The binder covers a largely helical face of a restriction endonuclease from Bacilli. Leucine and aromatic side chains run along this surface, bordered by charged residues and loops. The binder is a 66-residue minibinder with two helices lying against it.

Target sequence: MENQENYNASSFDDLISQINETAQDVQRERGTLFERLVLAYLKNEPTYKNLYKNVWLLKDVPSEFNISKKDLGVDLVAEQQNGDLVAIQAKFNKGKIGKSEINSFVAELGSTYYTRGLIIATVDEWNSNARATIDKNEKGIEIIGLSDFEMLPSK

Starting binder sequence: RRRRRRRRSDDEDELEELLEGATEFIQQLERARAASGGEASEEDLEEIEALRIVLRALRRILARRR

Folding the sequences together gives this model.
């Protein structure tokens, strides 16, 4: 049996793993970039800067809020001036937003520590079932679409 | 590049670095698309345009803070 230390076959398996990891890294970088752009937008755009005391990526929410950090569709969290937490999903989407793309977010929004939701996306178009799911939610879910980024803020 | 001279705050520096990184990422996407023989889907082009729209909004926000 050959020693693992001289094993060129493990080098091939490592190469295959690196190729898969690189593709995942590119996809992760794309999603992470949009989340960071959303964070910057909400912290600096005058309307949302005034509505939110704090905004964080989910992983950066202070531990004293005692919320789940699992990747279940919530990408960011905002703290309103009154202390209420807003669950935020960032959608860097090609084409219409479908119901399957928001189901986990809607479920996680049901957690007791969130009072409302926000979905901010790079598209304006929604599948009708997805839109109906949003509209039915008891906590209220605001939508920011691509056209909202193009509008000049009211002064 | 002499970006360091007139920093306003740490938040402005982070936003500028984010915008620079996002601009470079768009350029990488455009180069990768061109290298693939020009076979870009409409969805890929719309994705790039959407990023540019978001960046333009952020740059307007940064400009107004000055």
């Amino acid at each position: 049996m050959e020693n693992q230390e001289n094993y060129n076959a493990s080098s091939f398996d490592d190469l295959i793993s690196q190729i898969n990891e690189t593709a995942q890294d590119v996809q992760r970088e794309r999603g992470t970039l949009f989340e960071r752009l959303v964070l910057a937008y909400l912290k600096n755009e005058p309307t949302y800067k005034n509505l939110y005391k704090n905004v964080w990526l989910l992983k950066d929410v202070p531990s004293e809020f005692n919320i789940s950090k699992k990747d279940l569709g919530v990408d960011l969290v905002a703290e309103q001036q009154n202390g209420d937490l807003v669950a935020i999903q960032a959608k860097f989407n090609k084409g219409k937003i479908g119901k399957s793309e928001i189901n986990s977010f809607v479920a996680e929004l049901g957690s007791t520590y969130y009072t409302r939701g926000l979905i901010i996306a790079t598209v304006d178009e929604w599948n009708s079932n997805a839109r109906a799911t949003i509209d039915k939610n008891e906590k209220g879910i605001e939508i920011i679409g691509l056209s909202d980024f193009e509008m000049l803020p009211s002064k | 590049r002499r970006r360091r001279r007139r920093r306003r705050s740490d938040d402005e520096d982070e936003l500028e670095e984010l915008l620079e990184g996002a601009t470079e990422f768009i350029q990488q996407l455009e180069r990768a698309r061109a290298a693939s023989g020009g076979e870009a889907s409409e969805e890929d082009l719309e994705e790039i345009e959407a990023l540019r729209i978001v960046l333009r909004a952020l740059r307007r926000i940064l400009a107004r803070r000055r």

All structures and binding outcomes here are computer predictions, not measurements. Each candidate carries mutations in the binder and is compared with the current lead, initially the starting design.

The first candidate changes Ala22 to Arg, Leu51 to Arg and Arg64 to Gly. The original residues rest against the target's Leu33, Phe92 and Pro153, respectively. It is a far poorer predicted binder, with no reliable placement on the target. Long, charged side chains probably suit the nonpolar sites badly, and glycine may weaken the second helix, but these effects cannot be separated.

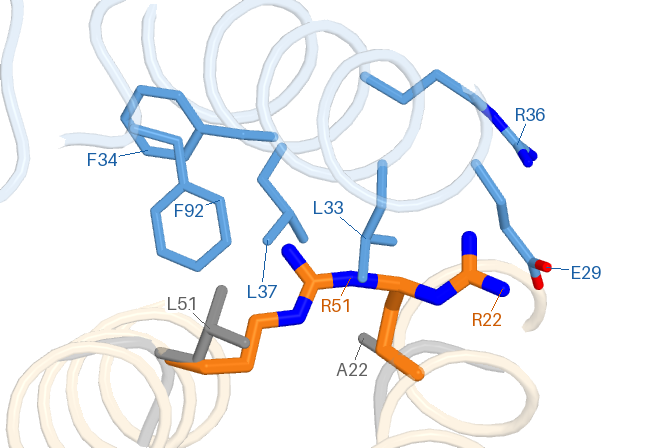
Leu51 to Arg and Ala22 to Arg, overlaid on the earlier pose near target Leu33, Leu37 and Phe92, with old side chains gray, new ones orange and target residues blue. Dashes in these pictures mark polar contacts in a single prediction; some don't hold up in repeat predictions, and the text doesn't count them.

Next come Val54 to Tyr and Arg60 to Trp. The valine sits against target Leu37 and Phe149, while the arginine touches Leu152 and hydrogen-bonds to the Phe149 backbone. Predicted binding is much poorer, and the complex cannot be modelled with confidence. Tyrosine may be too large for its site, and tryptophan may not replace the arginine's polar contact.

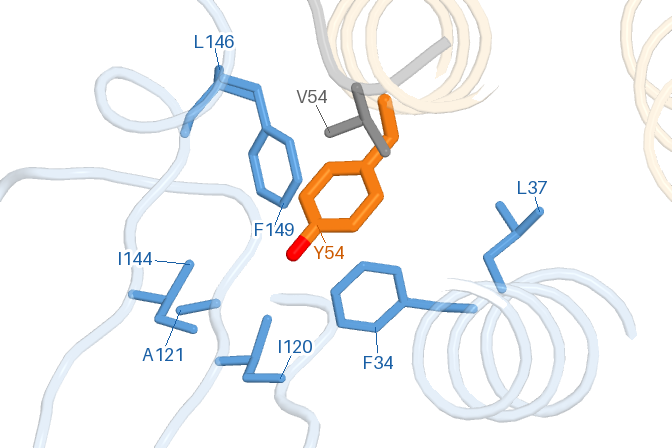
Val54 to Tyr, with target Phe34, Leu37, Leu146 and Phe149.

Another candidate combines Leu18 to Trp, Ile61 to Lys and Arg65 to Gln. On the target, the leucine meets Arg36 and Leu37, the isoleucine meets Tyr41, Asn44 and Glu45, and the arginine hydrogen-bonds to Asn44. This is a far poorer predicted binder, again without a dependable pose. Extra bulk at 18 or lost hydrophobic packing at 61 could be responsible.

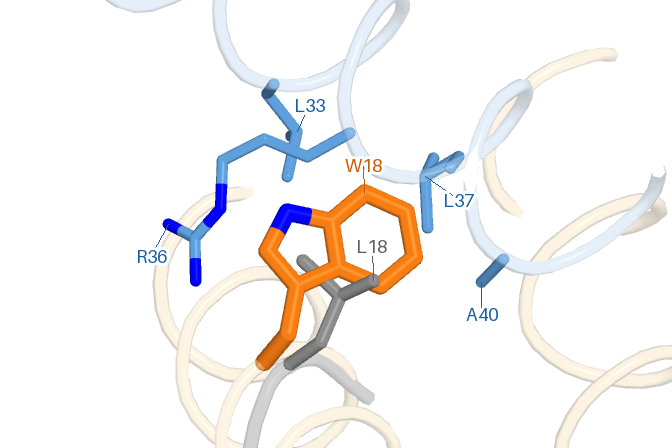
Leu18 to Trp, overlaid on the earlier pose beside target Leu33, Arg36, Leu37 and Ala40.

Ala50 to Lys is paired with Arg65 to Met. The alanine touches target Thr122 and Leu146; the arginine bonds to Asn44 but lies near the like-charged Lys49. The result is a far better predicted binder and becomes the current lead. Binder Lys50 keeps the alanine's contacts, adds Phe92, and hydrogen-bonds to the target backbone at Asn93, Lys94 and Thr122. Lysine suits such a site because its carbon chain can pack while its amino group reaches carbonyl oxygens. Met65 rests on target Asn44 without the charge repulsion, so both mutations may contribute.

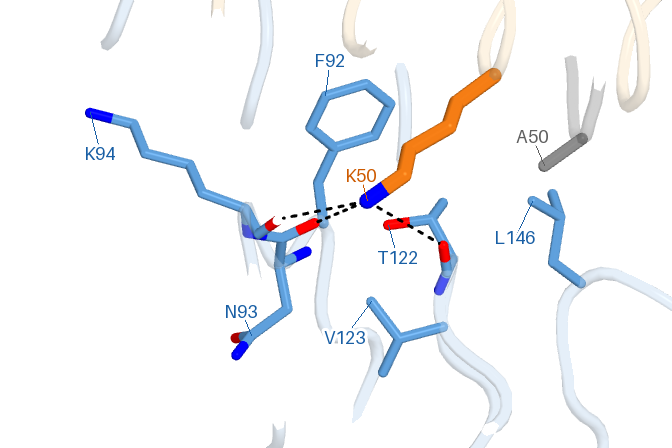
Ala50 to Lys, with target Phe92, Asn93, Lys94, Thr122 and Leu146.

The following candidate has Gln28 to Arg, Glu39 to Asp and Leu51 to Ile. Of the old residues, only the leucine steadily touches the target, at Phe92. Predicted binding is essentially unchanged. Isoleucine preserves that nonpolar contact, Asp39 stays out of the interface, and Arg28 forms a salt bridge with target Glu29 without evident benefit.

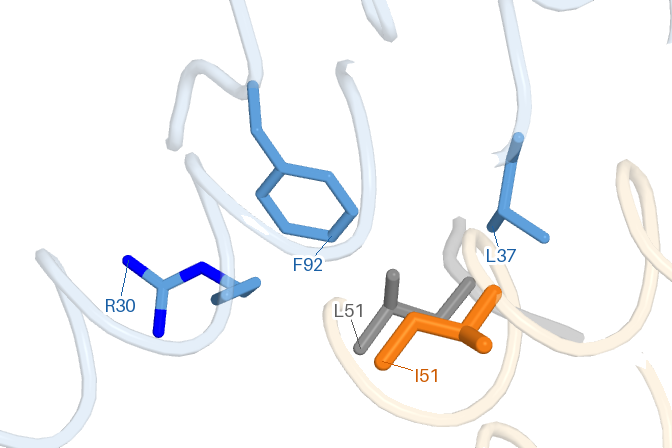
Leu51 to Ile, with target Arg30, Leu37 and Phe92.

Lys50 to Gln and Met65 to Phe alter the residues that engage the target's loop backbone and Asn44, respectively. The pair makes a much poorer predicted binder. Gln50 retains bonds to target Asn93 and Thr122 but loses the Lys94 backbone and Leu146, while Phe65 still touches Asn44. The shorter, neutral glutamine or the bulky ring could be at fault.

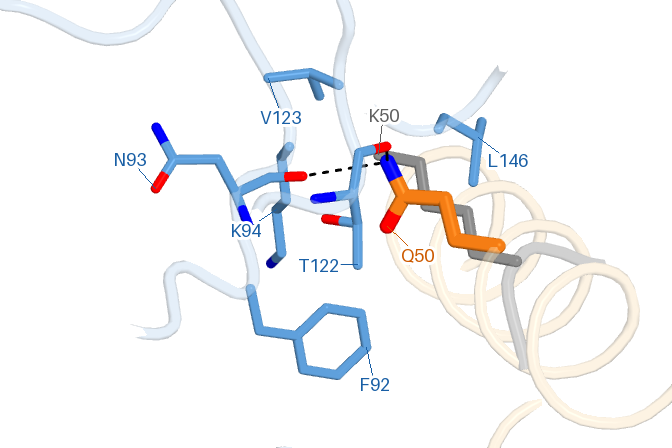
Lys50 to Gln, with target Phe92, Asn93, Lys94, Thr122 and Leu146.

Lys50 to Gln returns alongside Glu46 to Arg and Arg64 to Lys. The glutamate grazes target Lys94, and the old arginine lies on Pro153. This candidate is a comparable predicted binder to the current lead. Gln50 loses the same contacts as before and Lys64 only skims Pro153, but Arg46 bonds to the target's Lys94 backbone and pairs with Glu125. Either Arg46 compensates for the missing lysine, or Phe65 caused much of the previous loss.

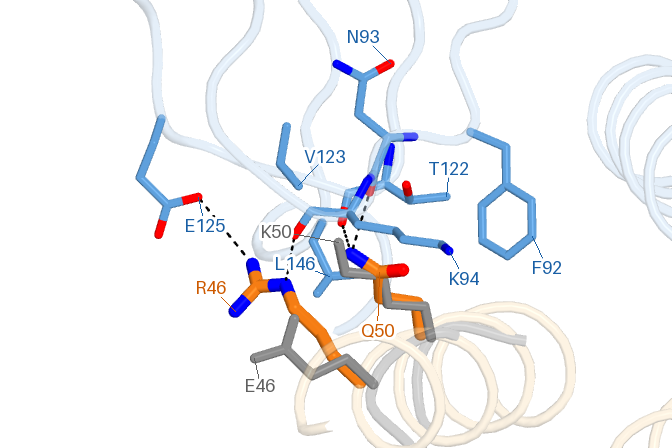
Lys50 to Gln and Glu46 to Arg, with target Asn93, Lys94, Thr122 and Glu125.

Gln28 to Arg, at a position without steady contact, now accompanies Val54 to Ile, which alters the side chain against target Leu37 and Phe149. A better predicted binder results, and it becomes the current lead. Arg28 pairs with target Glu29, and Ile54 reaches Phe34 as well. Since Arg28 brought no clear gain earlier, fuller packing by isoleucine is a plausible explanation, though it is not tested alone.

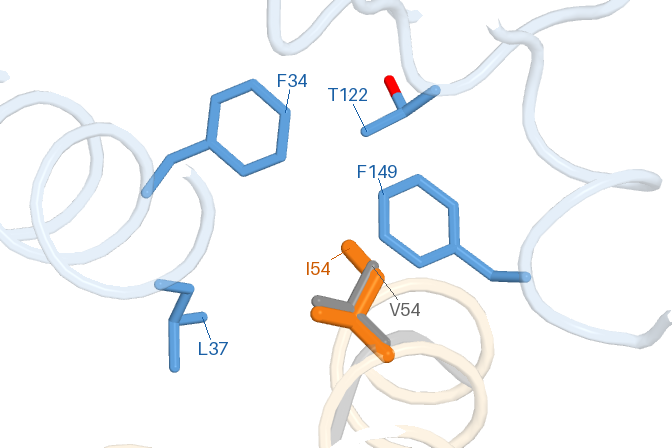
Val54 to Ile, with target Phe34, Leu37 and Phe149.

Arg28 to Lys and Glu47 to Ser both change salt-bridging residues, partnered with target Glu29 and Arg30, respectively; the glutamate also touches Phe92. Predicted binding holds level. Lys28 keeps its bridge, and Ser47 hydrogen-bonds to Arg30 while still touching Phe92, apparently an adequate substitute.

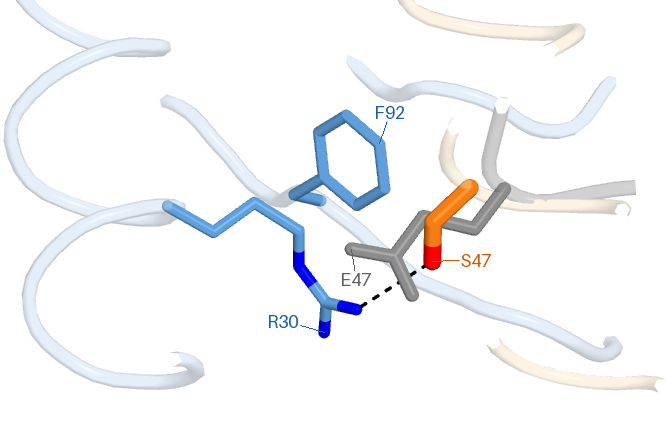
Glu47 to Ser, with target Arg30 and Phe92.

The next candidate couples Glu47 to Ser with Ala40 to Phe, in a binder loop with no steady target contact. It proves a far poorer predicted binder. Ser47 touches target Phe92 but here lacks the bond to Arg30, and Phe40 finds no partner. Because serine was just tolerated, suspicion falls on the phenylalanine, which might disturb the loop between the helices.

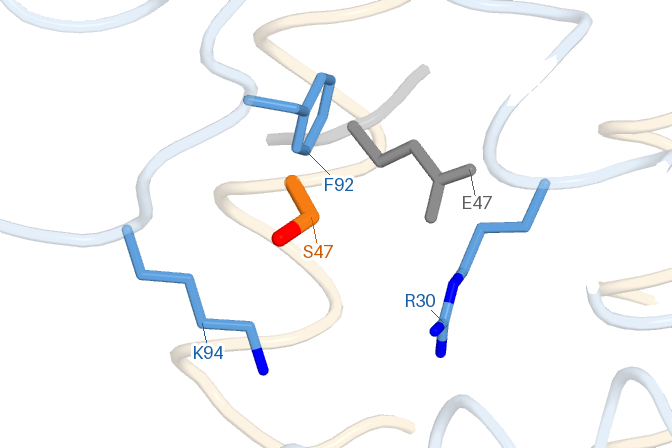
Glu47 to Ser, with target Arg30, Phe92 and Lys94.

Glu43 to Asn replaces a salt-bridge partner of target Lys94, and Arg64 to Met replaces a residue now just brushing Pro46. The candidate is neither a better nor a poorer predicted binder. Asn43 still touches Lys94 without the bridge, and Met64 settles on Pro46. These changes may be minor, or may cancel.

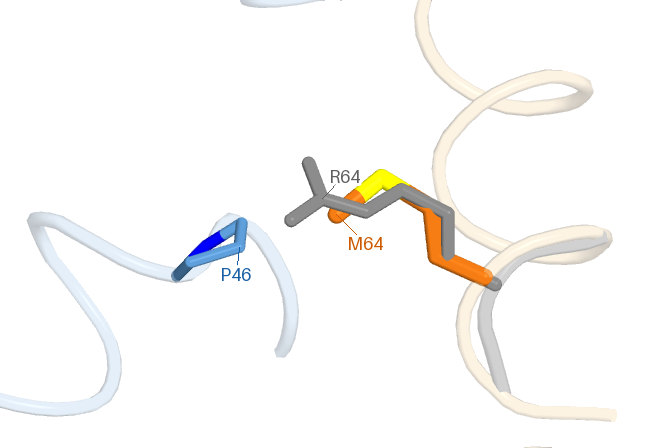
Arg64 to Met, with target Pro46.

Leu18 to Glu and Ala57 to Lys put charges where the binder meets target Arg36 and Leu37, and Phe149, respectively. This gives a poorer predicted binder. Glu18 bridges to target Arg36 but leaves Leu37; Lys57 touches Tyr41 and Phe149, bridges to Glu45 and bonds to the Met151 backbone. Elsewhere, binder Lys50 loses its bond to the Lys94 backbone. The new polar contacts may not repay the cost of stripping water from charges beside a hydrophobic surface.

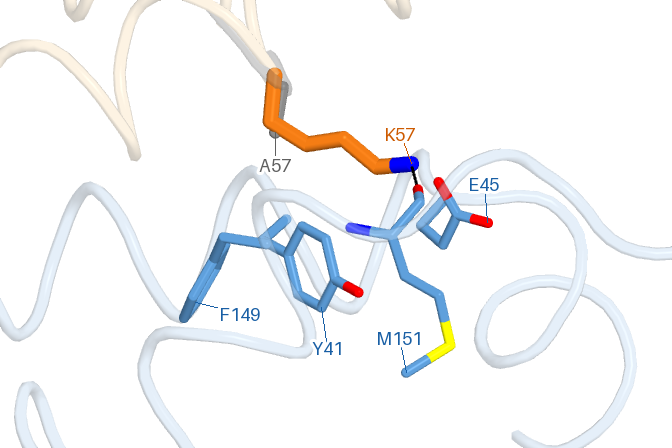
Ala57 to Lys, with target Tyr41, Glu45, Phe149 and Met151.

Asp13 to Arg, Glu46 to Asp and Glu47 to Ser are tried together. The aspartate has no steady contact, Glu46 grazes target Lys94, and Glu47 engages Arg30 and Phe92. The combination is a better predicted binder and takes over as the current lead. Arg13 makes no steady contact, Asp46 rests against Lys94, and Ser47 bonds to Arg30 beside Phe92. Binder Glu43 also switches its salt bridge from Lys94 to Arg30. Shorter side chains may let this polar cluster fit better, although no single mutation can be credited.

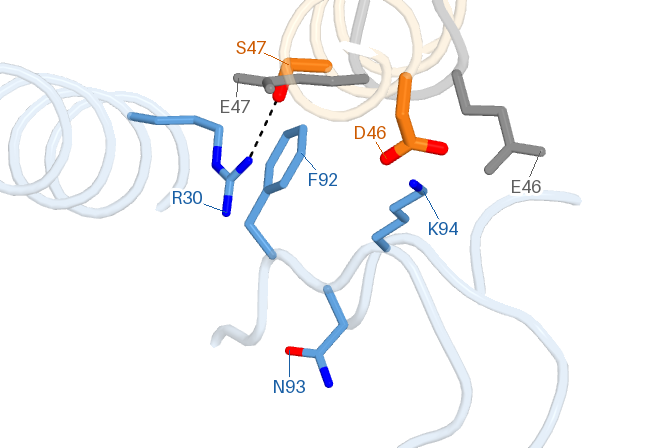
Glu47 to Ser and Glu46 to Asp, with target Arg30, Phe92 and Lys94.

Asp44 to Gln changes a residue without steady contact, and Arg64 to Met one that skims target Pro46 and Ser154. No real difference in predicted binding follows. Gln44 remains unengaged and Met64 again lies on Pro46, a contact that seems to add little.

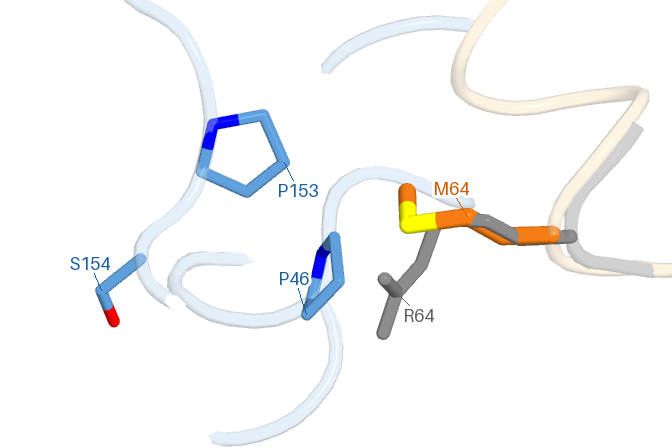
Arg64 to Met, with target Pro46, Pro153 and Ser154.

Glu14 to Met replaces the partner of target Lys43, while Ile54 to Val shortens the residue against Phe34, Leu37 and Phe149. The candidate is an equivalent predicted binder. Both the salt bridge and the Phe34 contact disappear, so neither looks essential here, and the earlier case for isoleucine weakens.

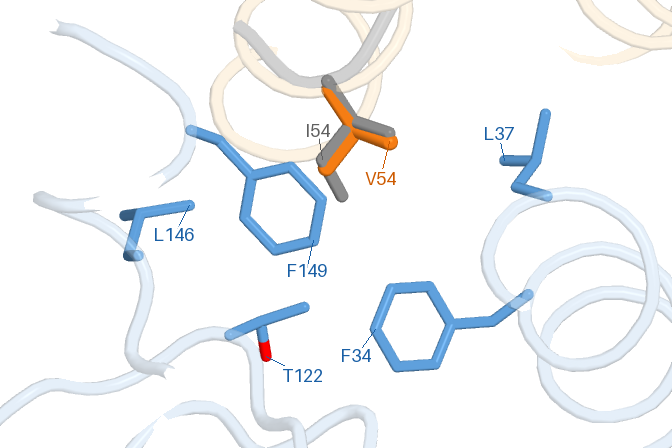
Ile54 to Val, with target Phe34, Leu37 and Phe149.

Leu18 to Ala shrinks the side chain on target Arg36 and Leu37, and Ala57 to Ile enlarges the one on Phe149. Predicted binding stays about the same. Ala18 keeps only Arg36, while Ile57 adds Glu150. Binder Leu15 and Ala22 gain contacts as Ile54, Leu55 and Leu58 lose some, suggesting that the packing redistributes.

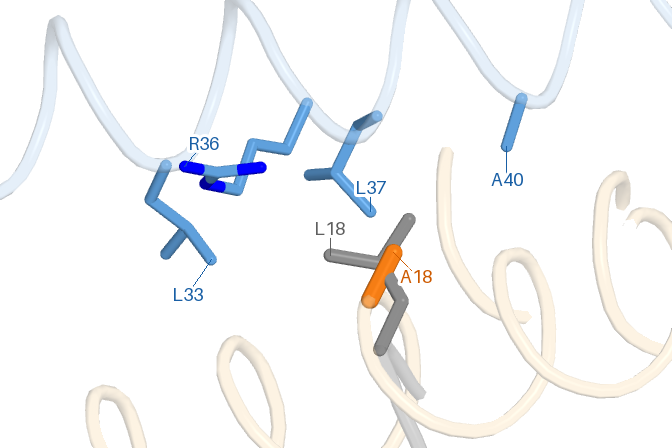
Leu18 to Ala, with target Leu33, Arg36, Leu37 and Ala40.

Gly21 to Glu and Ala32 to Leu, at positions without steady contact, join Glu42 to Asp, at a salt bridge to target Lys94. This is a similar predicted binder. Glu21 pairs with target Arg36 and Leu32 brushes Val26, but the shorter Asp42 hardly reaches Lys94. One exposed bridge may simply have replaced another.

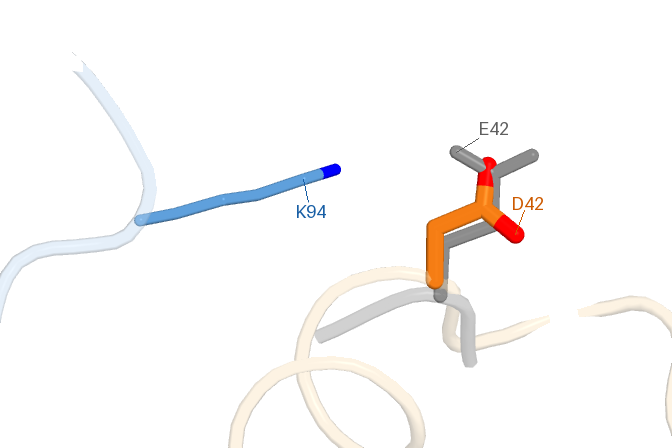
Glu42 to Asp, with target Lys94.

Glu43 to Asp and Leu55 to Ile modify the partners of target Arg30 and Leu37, respectively. Again, predicted binding matches the current lead. Asp43 bridges to Lys94 instead, and Ile55 loses steady contact, perhaps tolerably because neighboring binder residues also cover Leu37.

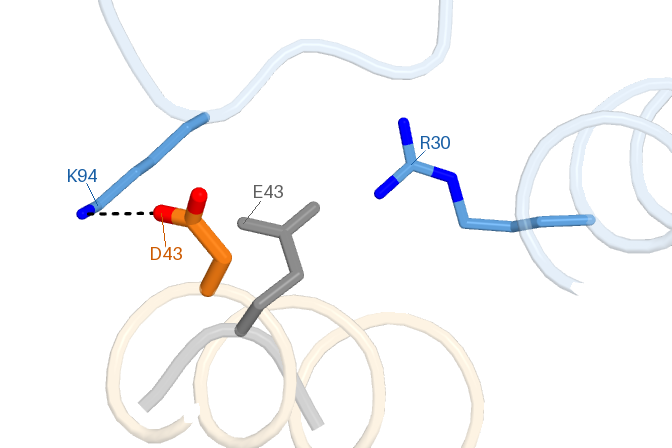
Glu43 to Asp, with target Arg30 and Lys94.

Leu15 to Pro changes a first-helix residue grazing target Ala40, and Lys50 to Leu changes the residue bonded to the loop backbone. The candidate is a far poorer predicted binder. Pro15 has no steady contact. Leu50 packs against target Phe92, Lys94, Thr122 and Leu146, but its side chain cannot hydrogen-bond, and binder Leu58 loses Leu37 and Tyr41. The missing bonds and proline's tendency to break helices are both plausible causes.

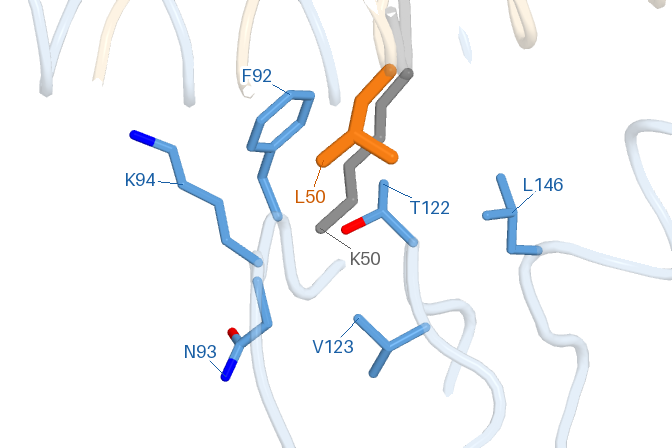
Lys50 to Leu, with target Phe92, Asn93, Lys94, Thr122 and Leu146.

The best design overall therefore carries Asp13 to Arg, Gln28 to Arg, Glu46 to Asp, Glu47 to Ser, Ala50 to Lys, Val54 to Ile and Arg65 to Met. It is a far better predicted binder than the start, with a confidently modelled interface.

Final binder sequence: RRRRRRRRSDDERELEELLEGATEFIQRLERARAASGGEASEEDLDSIEKLRIILRALRRILARMR

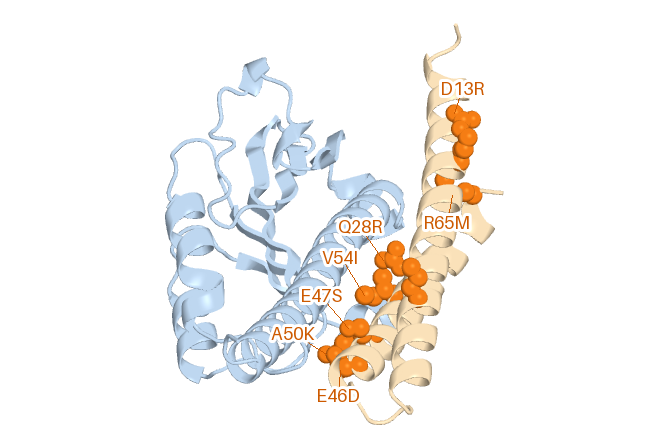
The final complex, with the target pale blue, the binder pale orange and side chains that differ from the start as orange spheres.

The predictions favor a nonpolar center. Binder Leu18, Ala22 and Phe25 cover the target helix around Leu33 and Leu37, while Leu51, Ile53, Ile54, Ala57, Leu58 and Ile61 cover Phe92, Leu146, Phe149, Leu37 and Tyr41. Modest aliphatic swaps are tolerated at 18, 51, 54, 55 and 57. Candidates that bring charges or large rings into this center fare worse, although always with other mutations present.

Beside it, the predictions favor a hydrogen-bond donor at binder position 50, preferably lysine, reaching the target backbone at Asn93, Lys94 and Thr122. Acidic or small polar residues at 42, 43, 46 and 47 suit target Arg30 and Lys94, and methionine at 65 suits Asn44. Salt bridges at the rim, including those from 14 and 28, appear adjustable. The changes to avoid, on this computed evidence, are crowding or charging the center, removing the donor at 50, and risking the binder's fold with proline in a helix or a bulky ring in its connecting loop.